# Shaping a minibinder for ribosomal RNA large subunit methyltransferase H

The target, bacterial ribosomal RNA large subunit methyltransferase H: MAKMIFLTVGSLKNKACLALQEEYLGRIRHYTSCELIEARDATQKIPESENLLKKIGSGDFVVLLDEKGKTVSSTGLAQQIQKWNGQGLKRVVWIVGGAFGVAEEIKKKANLVLSLSSLTLPHELARVVFFEQIYRAFTILKGEKYHHE

The starting minibinder, 82 residues long: SRFFFYQASDDRALLIQEGGDEDDFYVFTVDLDTDEFKDYGSDSDSSSDSESEKIAKEIYDEYAPEYKKKRKEEGFLFVISR

A model of the two together, with the target as the first chain:
């Protein structure tokens, strides 16, 4: 199974968002090895993207989350993760940009560019939604129902 | 401001209130079985705005039946408020 690296910009400031991030990361760790890497934020897109680039290793499979990316359903995301497992990838790096988005150099490094939501959300809330969607994808892969009862 | 529900784990929902500024929002967690509002986590060292919580509860009471019906399909319900 590939290790999931969640490469984000800065720390969450909203207390509820921080708590939810930690809860979903804890749940994801039950399914796969993962690590959160918070690259230093900046006041402009290019310096901020340079901080992200420093965290990407050669040979990493890079997935960029971008509202202009290919829209996927929760089932589609689960199928994508299953495909990577079959390909023997070592590290999958998910990039979640800050409020500025990312510079073109990041887009050039991306092997895949995805969109998980049609909503325009504040960036901290978008990060929480991303972690929930990853957790949801693993529940789908394992045949677990997202509990309603 | 806008409100929406988002599906959380364990039969919980997030009720999210967006403020006037892009980074202004409040998040309430609500147990969909008991209708109980909680801050995220177990500790209630509440610095929550009581007016914001009152408004959020009014929105929840109005829209929760629709959200509970739809949540299996979409994971969220978009609601507009005053």
């Amino acid at each position: 199974m590939a290790k999931m690296i969640f490469l984000t910009v800065g720390s969450l400031k909203n207390k509820a968002c921080l708590a939810l991030q930690e809860e979903y990361l804890g749940r994801i760790r039950h399914y796969t090895s993962c690590e959160l890497i918070e690259a230093r934020d900046a006041t402009q897109k290019i310096p901020e993207s340079e901080n992200l680039l420093k965290k990407i290793g050669s040979g990493d499979f890079v997935v960029l989350l971008d509202e202009k990316g290919k829209t996927v359903s929760s089932t589609g995301l689960a199928q994508q993760i299953q495909k990577w497992n079959g390909q023997g990838l070592k590290r999958v790096v998910w990039i979640v940009g800050g409020a500025f988005g990312v510079a073109e150099e990041i887009k050039k490094k991306a092997n895949l560019v995805l969109s998980l939501s049609s909503l325009t959300l504040p960036h901290e809330l978008a990060r929480v939604v991303f972690f929930e969607q990853i957790y949801r994808a693993f529940t789908i892969l394992k045949g677990e129902k997202y509990h309603h009862e | 401001s806008r409100f929406f529900f988002y599906q959380a784990s364990d039969d919980r929902a997030l009720l999210i209130q967006e403020g006037g500024d892009e980074d202004d929002f409040y998040v309430f967690t609500v147990d969909l079985d008991t209708d109980e509002f909680k801050d995220y986590g177990s500790d209630s060292d509440s610095s929550s705005d009581s007016e914001s919580e009152k408004i959020a509860k009014e929105i929840y009471d109005e829209y929760a039946p629709e959200y509970k019906k739809k949540r299996k399909e979409e994971g969220f319900l978009f609601v507009i408020s005053r």

The site on the target includes a helix running through Ala16, Leu20 and Arg27, a loop bearing Leu121 and Pro122, a second helix with Leu125, Val129, Glu132 and Arg136, and the tail around Tyr146 and His148. Every structure and binding effect described here is computed, not measured. Each variant is compared with the incumbent, the best design so far, and its substitutions carry forward only if it takes over.

## The Glu132 helix and the Pro122 loop

Binder Glu74 sits in a loop and has no lasting contact with the target. Is E74P a good idea or a bad one?

Result: Neither, really, as predicted binding holds steady. Pro74 rests against target Arg136, but that contact appears to add little.

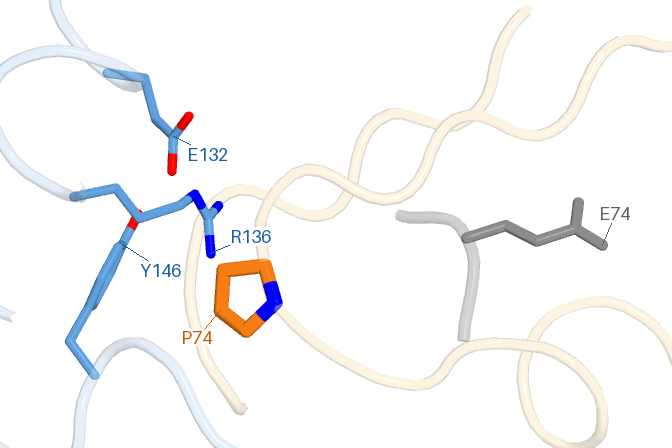
E74P near target Glu132, Arg136 and Tyr146, with the old binder laid onto the new pose, the old side chain gray, the new one orange and target residues blue. These views use one predicted model apiece and draw its polar contacts as dashes; some don't hold up in repeat predictions, and the text doesn't count them.

On the binder's first strand, Tyr6 lies against target Val129 and Glu132 and hydrogen-bonds to Glu132 and Gln133. Which way does predicted affinity move with Y6W?

Result: It stays about where it is. Trp6 keeps only the packing on Glu132, while binder Gln7 and Ala8 gain hydrogen bonds to target Tyr146 and Arg27, respectively. The gains may offset the losses.

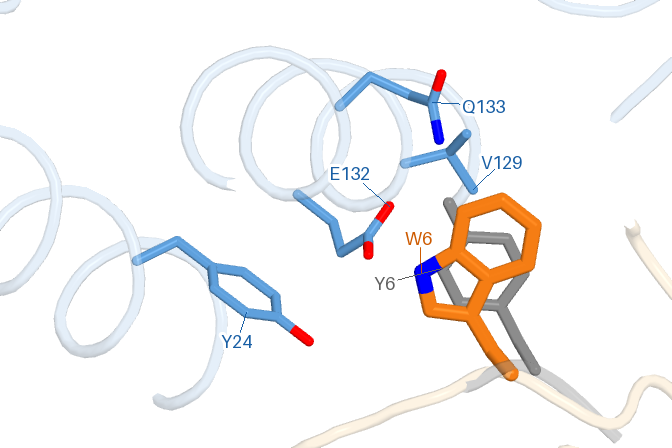
Y6W among target Tyr24, Val129, Glu132 and Gln133.

Phe25, on the binder's third strand, touches target Asn14, Cys17, Pro122 and Leu125, and its backbone hydrogen-bonds to Asn14. Claim: F25L makes a better binder than the incumbent. Agree or disagree?

Result: Agree, it is predicted to bind better, and F25L carries forward. Leu25 keeps the backbone bond and the Pro122 contact, and binder Phe4 now reaches Pro122 too. A smaller nonpolar side chain may let this target loop settle more comfortably.

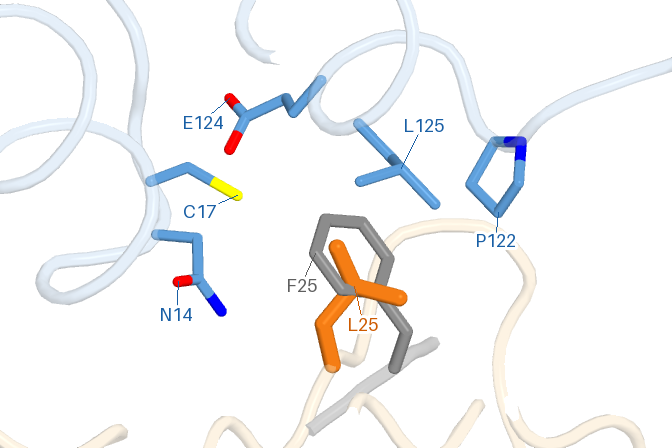
F25L beside target Asn14, Cys17, Pro122, Glu124 and Leu125.

Gln7, on the binder's first strand, only grazes target Glu132, Arg136 and Tyr146. Suppose the incumbent acquires Q7K: where does binding go?

Result: Probably nowhere, for the prediction stays flat. Lys7 merely brushes target Arg136, so neither side chain seems much engaged in this pose.

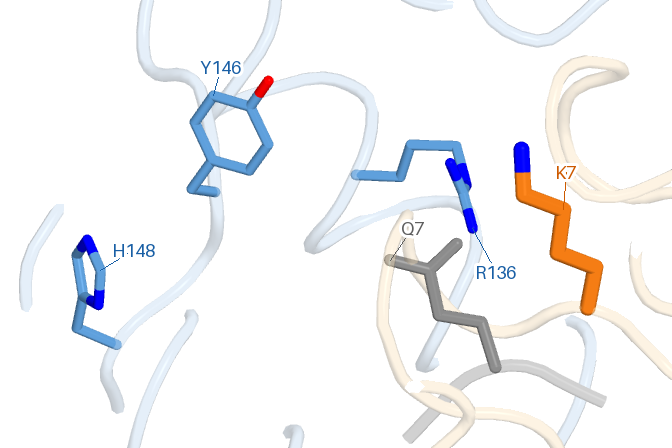
Q7K with target Arg136, Tyr146 and His148.

Binder Tyr6 still packs against target Val129 and Glu132, hydrogen-bonding to the latter. Does Y6N strengthen or weaken the complex?

Result: It does neither in the prediction. Asn6 hardly reaches target Glu132 and Arg136, but binder Gln7 gains a backbone bond to target Tyr146, and binder Leu77 meets target Val129. Again, other residues appear to compensate for the tyrosine.

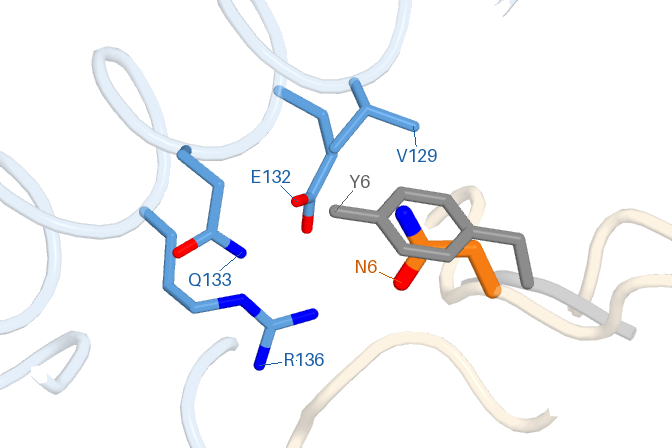
Y6N with target Val129, Glu132, Gln133 and Arg136.

Binder Arg2, on the first strand, hydrogen-bonds to the backbone of target Thr120. Binder Leu25 holds target Asn14 and Pro122, while Glu73, in the binder's helix, has no regular partner. Are R2F, L25R and E73W together a good idea or a bad one?

Result: A bad idea, since predicted binding drops. The variant cannot be placed reliably on the target. A charge beside nonpolar Pro122 is a plausible cause, but no substitution is isolated.

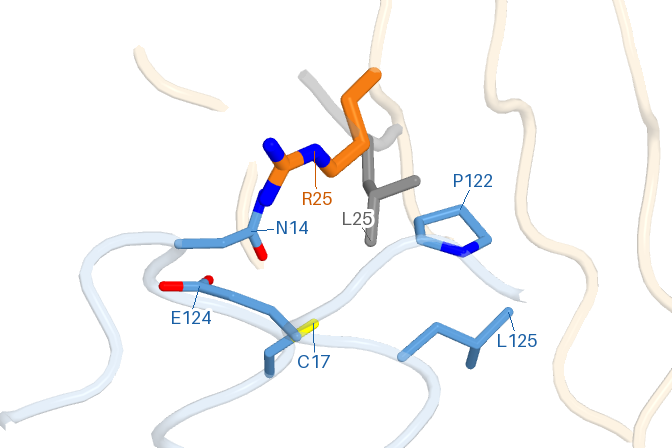
L25R, with the variant laid onto the earlier design's pose, near target Asn14, Cys17, Pro122, Glu124 and Leu125.

Loop residue Glu74 of the binder remains without a steady partner. In which direction does affinity move with E74K?

Result: Downward, by the prediction. Lys74 skims target Ser74 and Arg136, and binder Leu77 loses target Leu119. Since proline is tolerated here, a positive charge near Arg136 is a likelier problem than loss of the acid.

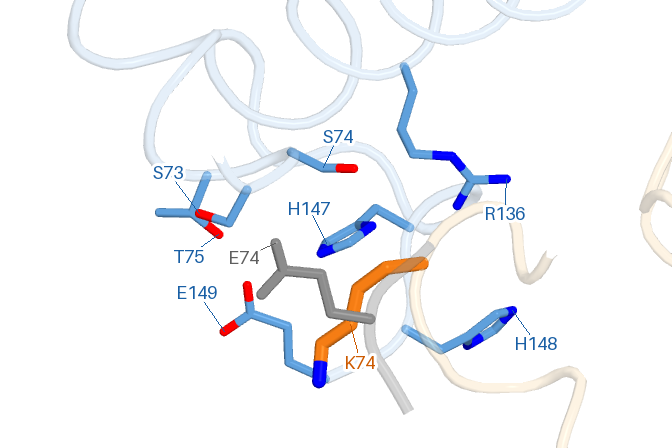
E74K with target Ser73, Ser74, Thr75, Arg136 and the tail from His147 to Glu149.

On the binder's second strand, Ile16 touches target Leu125 and Glu18 touches target Pro122. Arg71, in the binder's helix, makes no lasting contact. Claim: I16R, E18D and R71E improve on the incumbent. Agree or disagree?

Result: Disagree, as modelled binding is far worse. No dependable pose emerges to explain it, although arginine would be expected to suit the greasy Leu125 poorly.

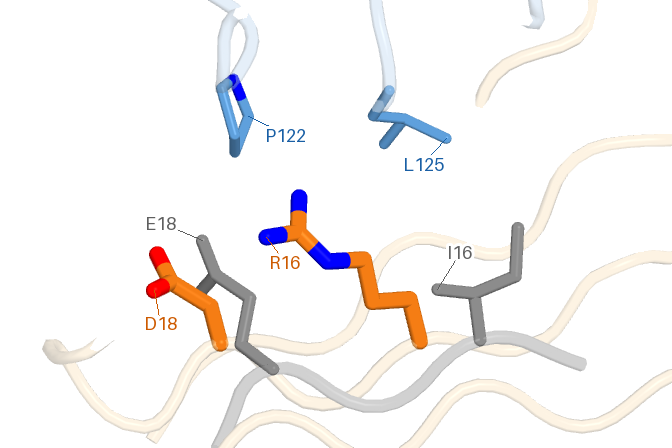
I16R and E18D with target Pro122 and Leu125.

## The Ala16 to Arg27 helix and its neighbors

Binder loop residue Tyr40 packs against target Leu20 and Glu23, hydrogen-bonding to Glu23. Binder Tyr6 meets target Val129 and Glu132, and binder Glu74 is free. If the incumbent acquires Y6M, Y40F and E74A, which way does binding go?

Result: Upward, the prediction says, and all three carry forward. Met6 lies against target Tyr24, Val128, Val129 and Glu132, Phe40 covers target Ala16, Ala19 and Leu20, and Ala74 stays free. Binder Gln7 gains a backbone bond to target Tyr146, though binder Phe4 and Ile16 lose some packing. Better nonpolar matching may explain the gain, which belongs to the set.

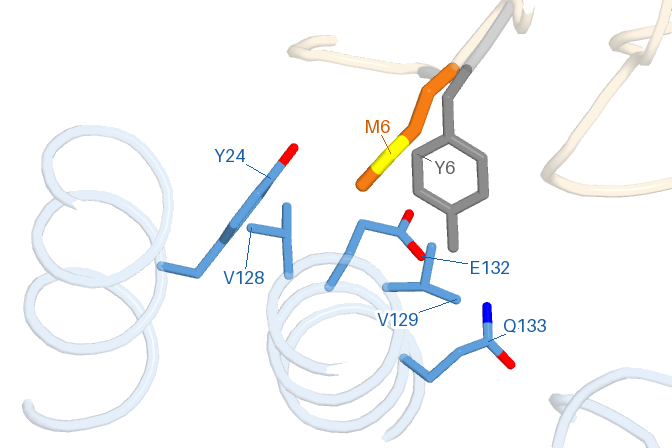
Y6M among target Tyr24, Val128, Val129, Glu132 and Gln133.

Binder Phe40 now covers that patch, binder Arg71 grazes target His148, and binder loop residue Phe76 rests on target Val129 and Gln133. Do F40Y, R71N and F76H strengthen or weaken the complex?

Result: Neither, as computed binding is about equal. Tyr40 covers the same patch, Asn71 still grazes His148, and His76 keeps only Gln133. Binder Ile16 regains target Leu125. Either aromatic ring seems workable at position 40.

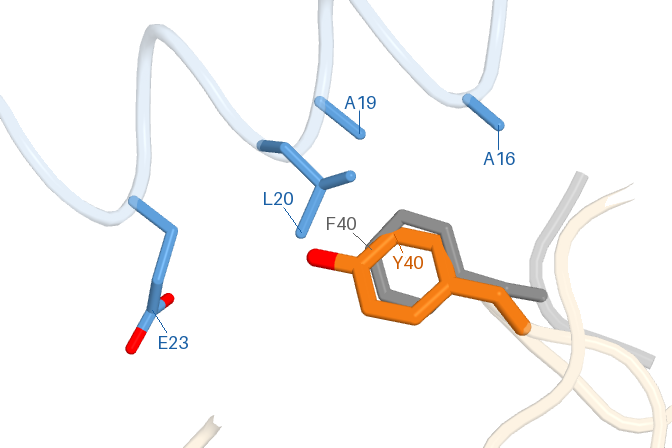
F40Y beside target Ala16, Ala19, Leu20 and Glu23.

Binder Arg2 bonds to target Thr120, binder loop residue Asp23 brushes target Asn14, and binder Phe40 spans target Ala16, Ala19 and Leu20. How about R2M, D23N and F40V: good idea or bad?

Result: Bad, with predicted binding falling. Met2 loses the bond, Asn23 only skims target Asn14 and His123, and Val40 reaches just Ala16. The missing bond, the reduced coverage or both could be responsible.

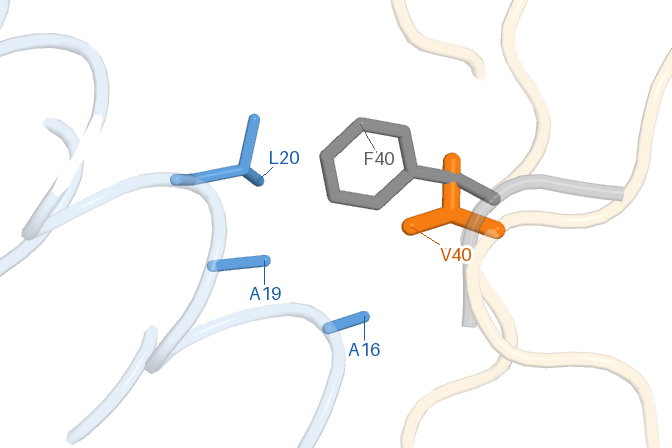
F40V with target Ala16, Ala19 and Leu20.

Ala8, in the loop after the binder's first strand, hydrogen-bonds through its backbone to target Arg27. Which way does affinity move with A8L?

Result: Predicted affinity moves upward, and A8L joins the incumbent. Leu8 keeps the same bond, and binder Leu25 gains packing on target Leu125. The contacts at position 8 do not explain the gain, which may come from subtly different seating.

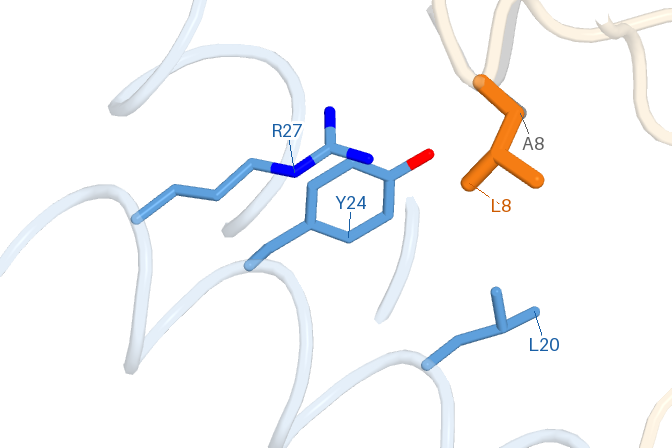
A8L near target Leu20, Tyr24 and Arg27.

## The first strand and the target's tail

Binder Met6 touches target Val129 and Glu132, binder loop residue Asp10 hydrogen-bonds to target His148, and binder Ala74 is free. Claim: M6Y, D10P and A74P beat the incumbent. Agree or disagree?

Result: Disagree, for predicted binding is much weaker. Tyr6 bonds to target Glu132 and Gln133, Pro10 meets target His148, and Pro74 meets target Arg136 and His147. Yet the pose shifts, and binder Gln7 loses its bonds to target Tyr24 and Tyr146. The new contacts apparently cannot replace that anchoring.

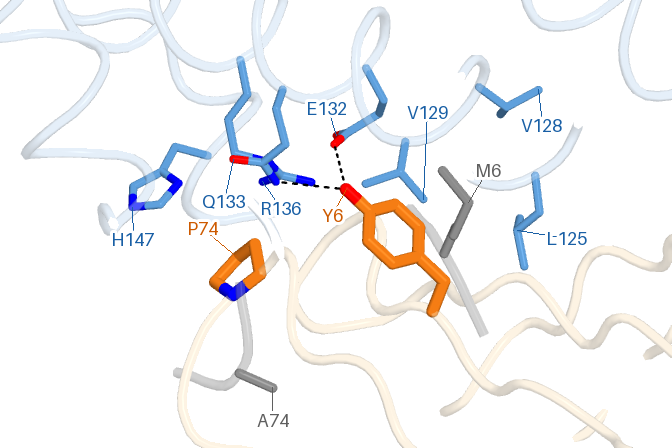
M6Y and A74P with target residues including Val129, Glu132, Gln133, Arg136 and His147.

Binder Gln7 bonds to target Tyr24 and Tyr146, binder Phe40 covers the target's Ala16 patch, and binder loop residue Gly75 grazes target Arg136. Imagine adding Q7Y, F40S and G75Y: where does binding go?

Result: Steeply downward in the prediction. Tyr7 loses those bonds, Ser40 scarcely reaches Ala16, and Tyr75 rests on target Ser74. The backbone of binder Leu8 trades target Arg27 for Tyr146. Disturbing the strand and uncovering the patch may both contribute.

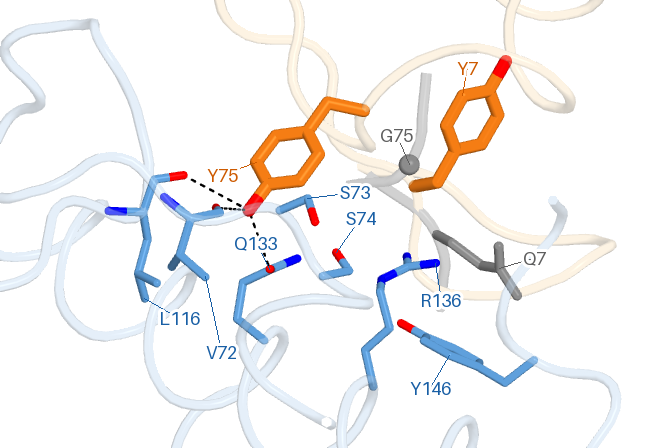
Q7Y and G75Y with target residues including Ser74, Leu116, Gln133, Arg136 and Tyr146.

In the incumbent, Met6 lies on target Val129 and Glu132, Asp10 bonds to target His148, and Phe40 covers the target's Ala16 patch. Do M6R, D10F and F40Y strengthen or weaken the complex?

Result: They are predicted to weaken it greatly, leaving no trustworthy pose. Because Tyr40 is tolerated in other designs, suspicion falls on a charge near Val129 or on replacing Asp10.

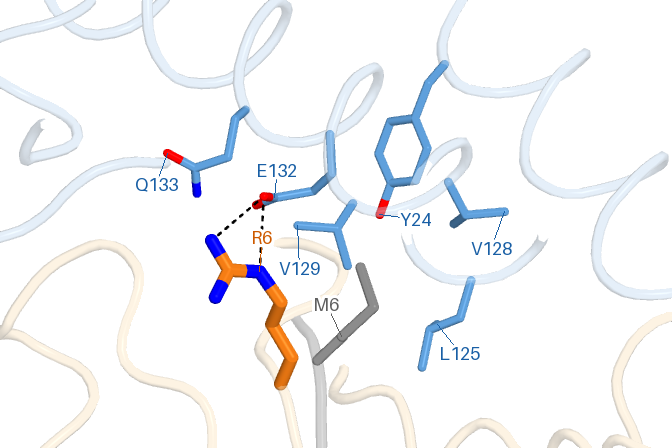
M6R among target Tyr24, Leu125, Val128, Val129, Glu132 and Gln133.

Consider binder Met6 alone, packed against target Val129 and Glu132. Is M6Y a good idea or a bad one?

Result: A bad one, as computed binding drops. Tyr6 bonds to target Glu132 and Gln133, but the pose again shifts and binder Gln7 loses its bonds to target Tyr24 and Tyr146. Tyrosine thus seems to compete with the strand's anchoring. The larger loss with D10P and A74P suggests that one or both add harm.

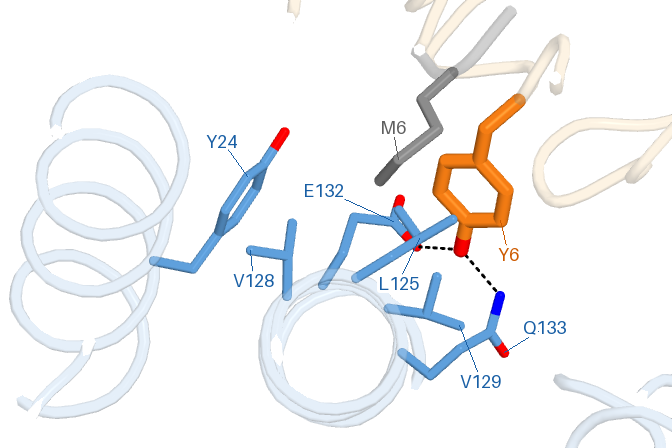
M6Y among target Tyr24, Leu125, Val128, Val129, Glu132 and Gln133.

## The edges of the site

Binder Arg2 bonds to target Thr120. Binder Glu18 and loop residue Glu22 both lean on target Pro122, and Glu22 hydrogen-bonds to the backbone of target His123. Which direction does affinity take with R2G, E18Q and E22D?

Result: Predicted affinity heads sharply downward. Gly2 loses contact, Gln18 keeps Pro122, and the shorter Asp22 only brushes it and drops the His123 bond. Losing these holds on the target's backbone probably matters, and glycine may also loosen the strand.

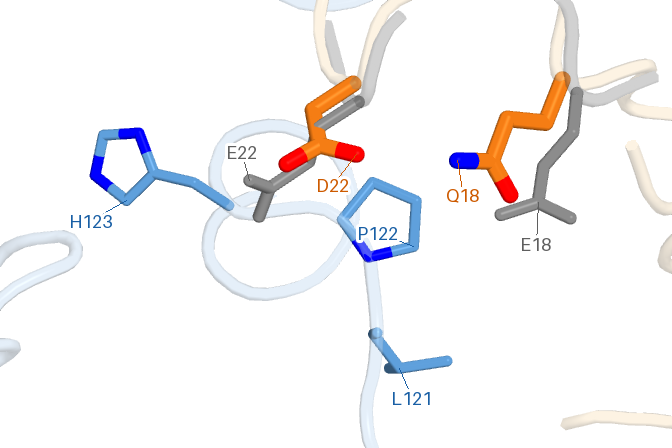
E22D and E18Q beside target Leu121, Pro122 and His123.

Binder Ile16 now only skims target Leu125, binder loop residue Gly41 has no steady partner, and Lys72, in the binder's helix, grazes target His148. Claim: I16V, G41L and K72S make a better binder. Agree or disagree?

Result: Agree, modelled binding improves, and all three are kept. Val16 packs against Leu125, Leu41 reaches target Lys15 and Ala16, and Ser72 lightly touches target His148 and Glu149. Binder Phe4 regains target Pro122, and binder Arg71 bonds to His148. Wider nonpolar coverage is a reasonable explanation, though no substitution is tested alone.

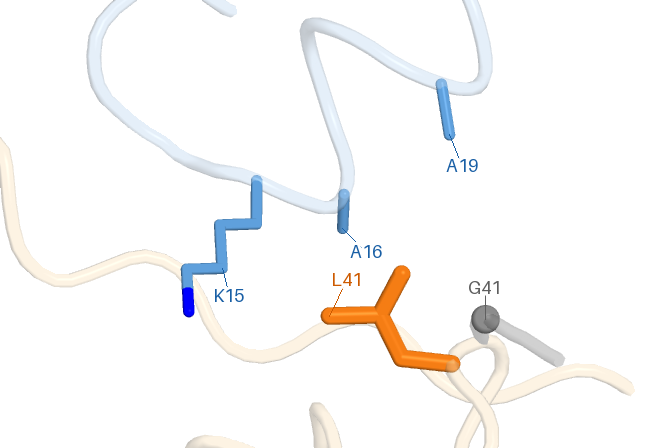
G41L beside target Lys15, Ala16 and Ala19.

## The whole interface

The best design overall carries Y6M, A8L, I16V, F25L, Y40F, G41L, K72S and E74A. It is predicted to bind far better than the start, with a confidently modelled interface.

Its sequence: SRFFFMQLSDDRALLVQEGGDEDDLYVFTVDLDTDEFKDFLSDSDSSSDSESEKIAKEIYDEYAPEYKKKRSEAGFLFVISR

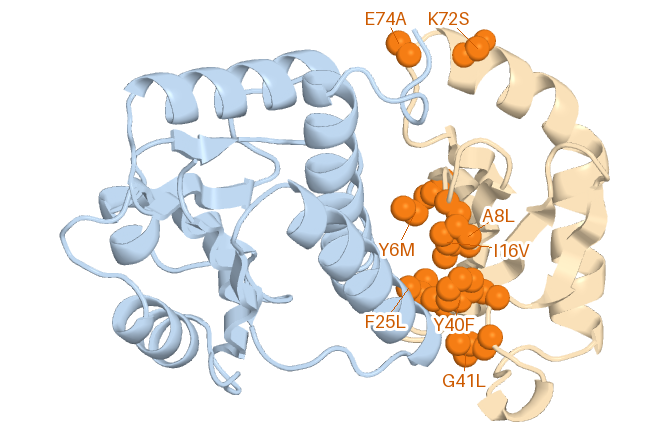
The whole final complex, with the target pale blue, the binder pale orange and side chains that differ from the start as orange spheres.

What does this target want from a binder? The predictions favor nonpolar side chains fitted to three areas. Binder Phe4, Val16 and Leu25 gather around target Pro122 and Leu125, with leucine preferred to phenylalanine at 25. Binder Leu14, Val27, an aromatic ring at 40 and Leu41 cover the target helix from Lys15 to Leu20. Flexible Met6 and aromatic Phe76 of the binder meet target Val129.

They also favor hydrogen bonds involving backbone: binder Gln7 to target Tyr24 and Tyr146, binder Leu8 to target Arg27, and binder Arg2 to target Thr120. At position 8, leucine is preferred to alanine.

Single substitutions argue against lysine at binder position 74 and against restoring tyrosine at 6. Combined ones warn, less certainly, against arginine at 6, 16 or 25, small residues at 40, and replacing Arg2 or shortening Glu22. Throughout, the predictions favor added contacts only when the strand's hold on the target survives.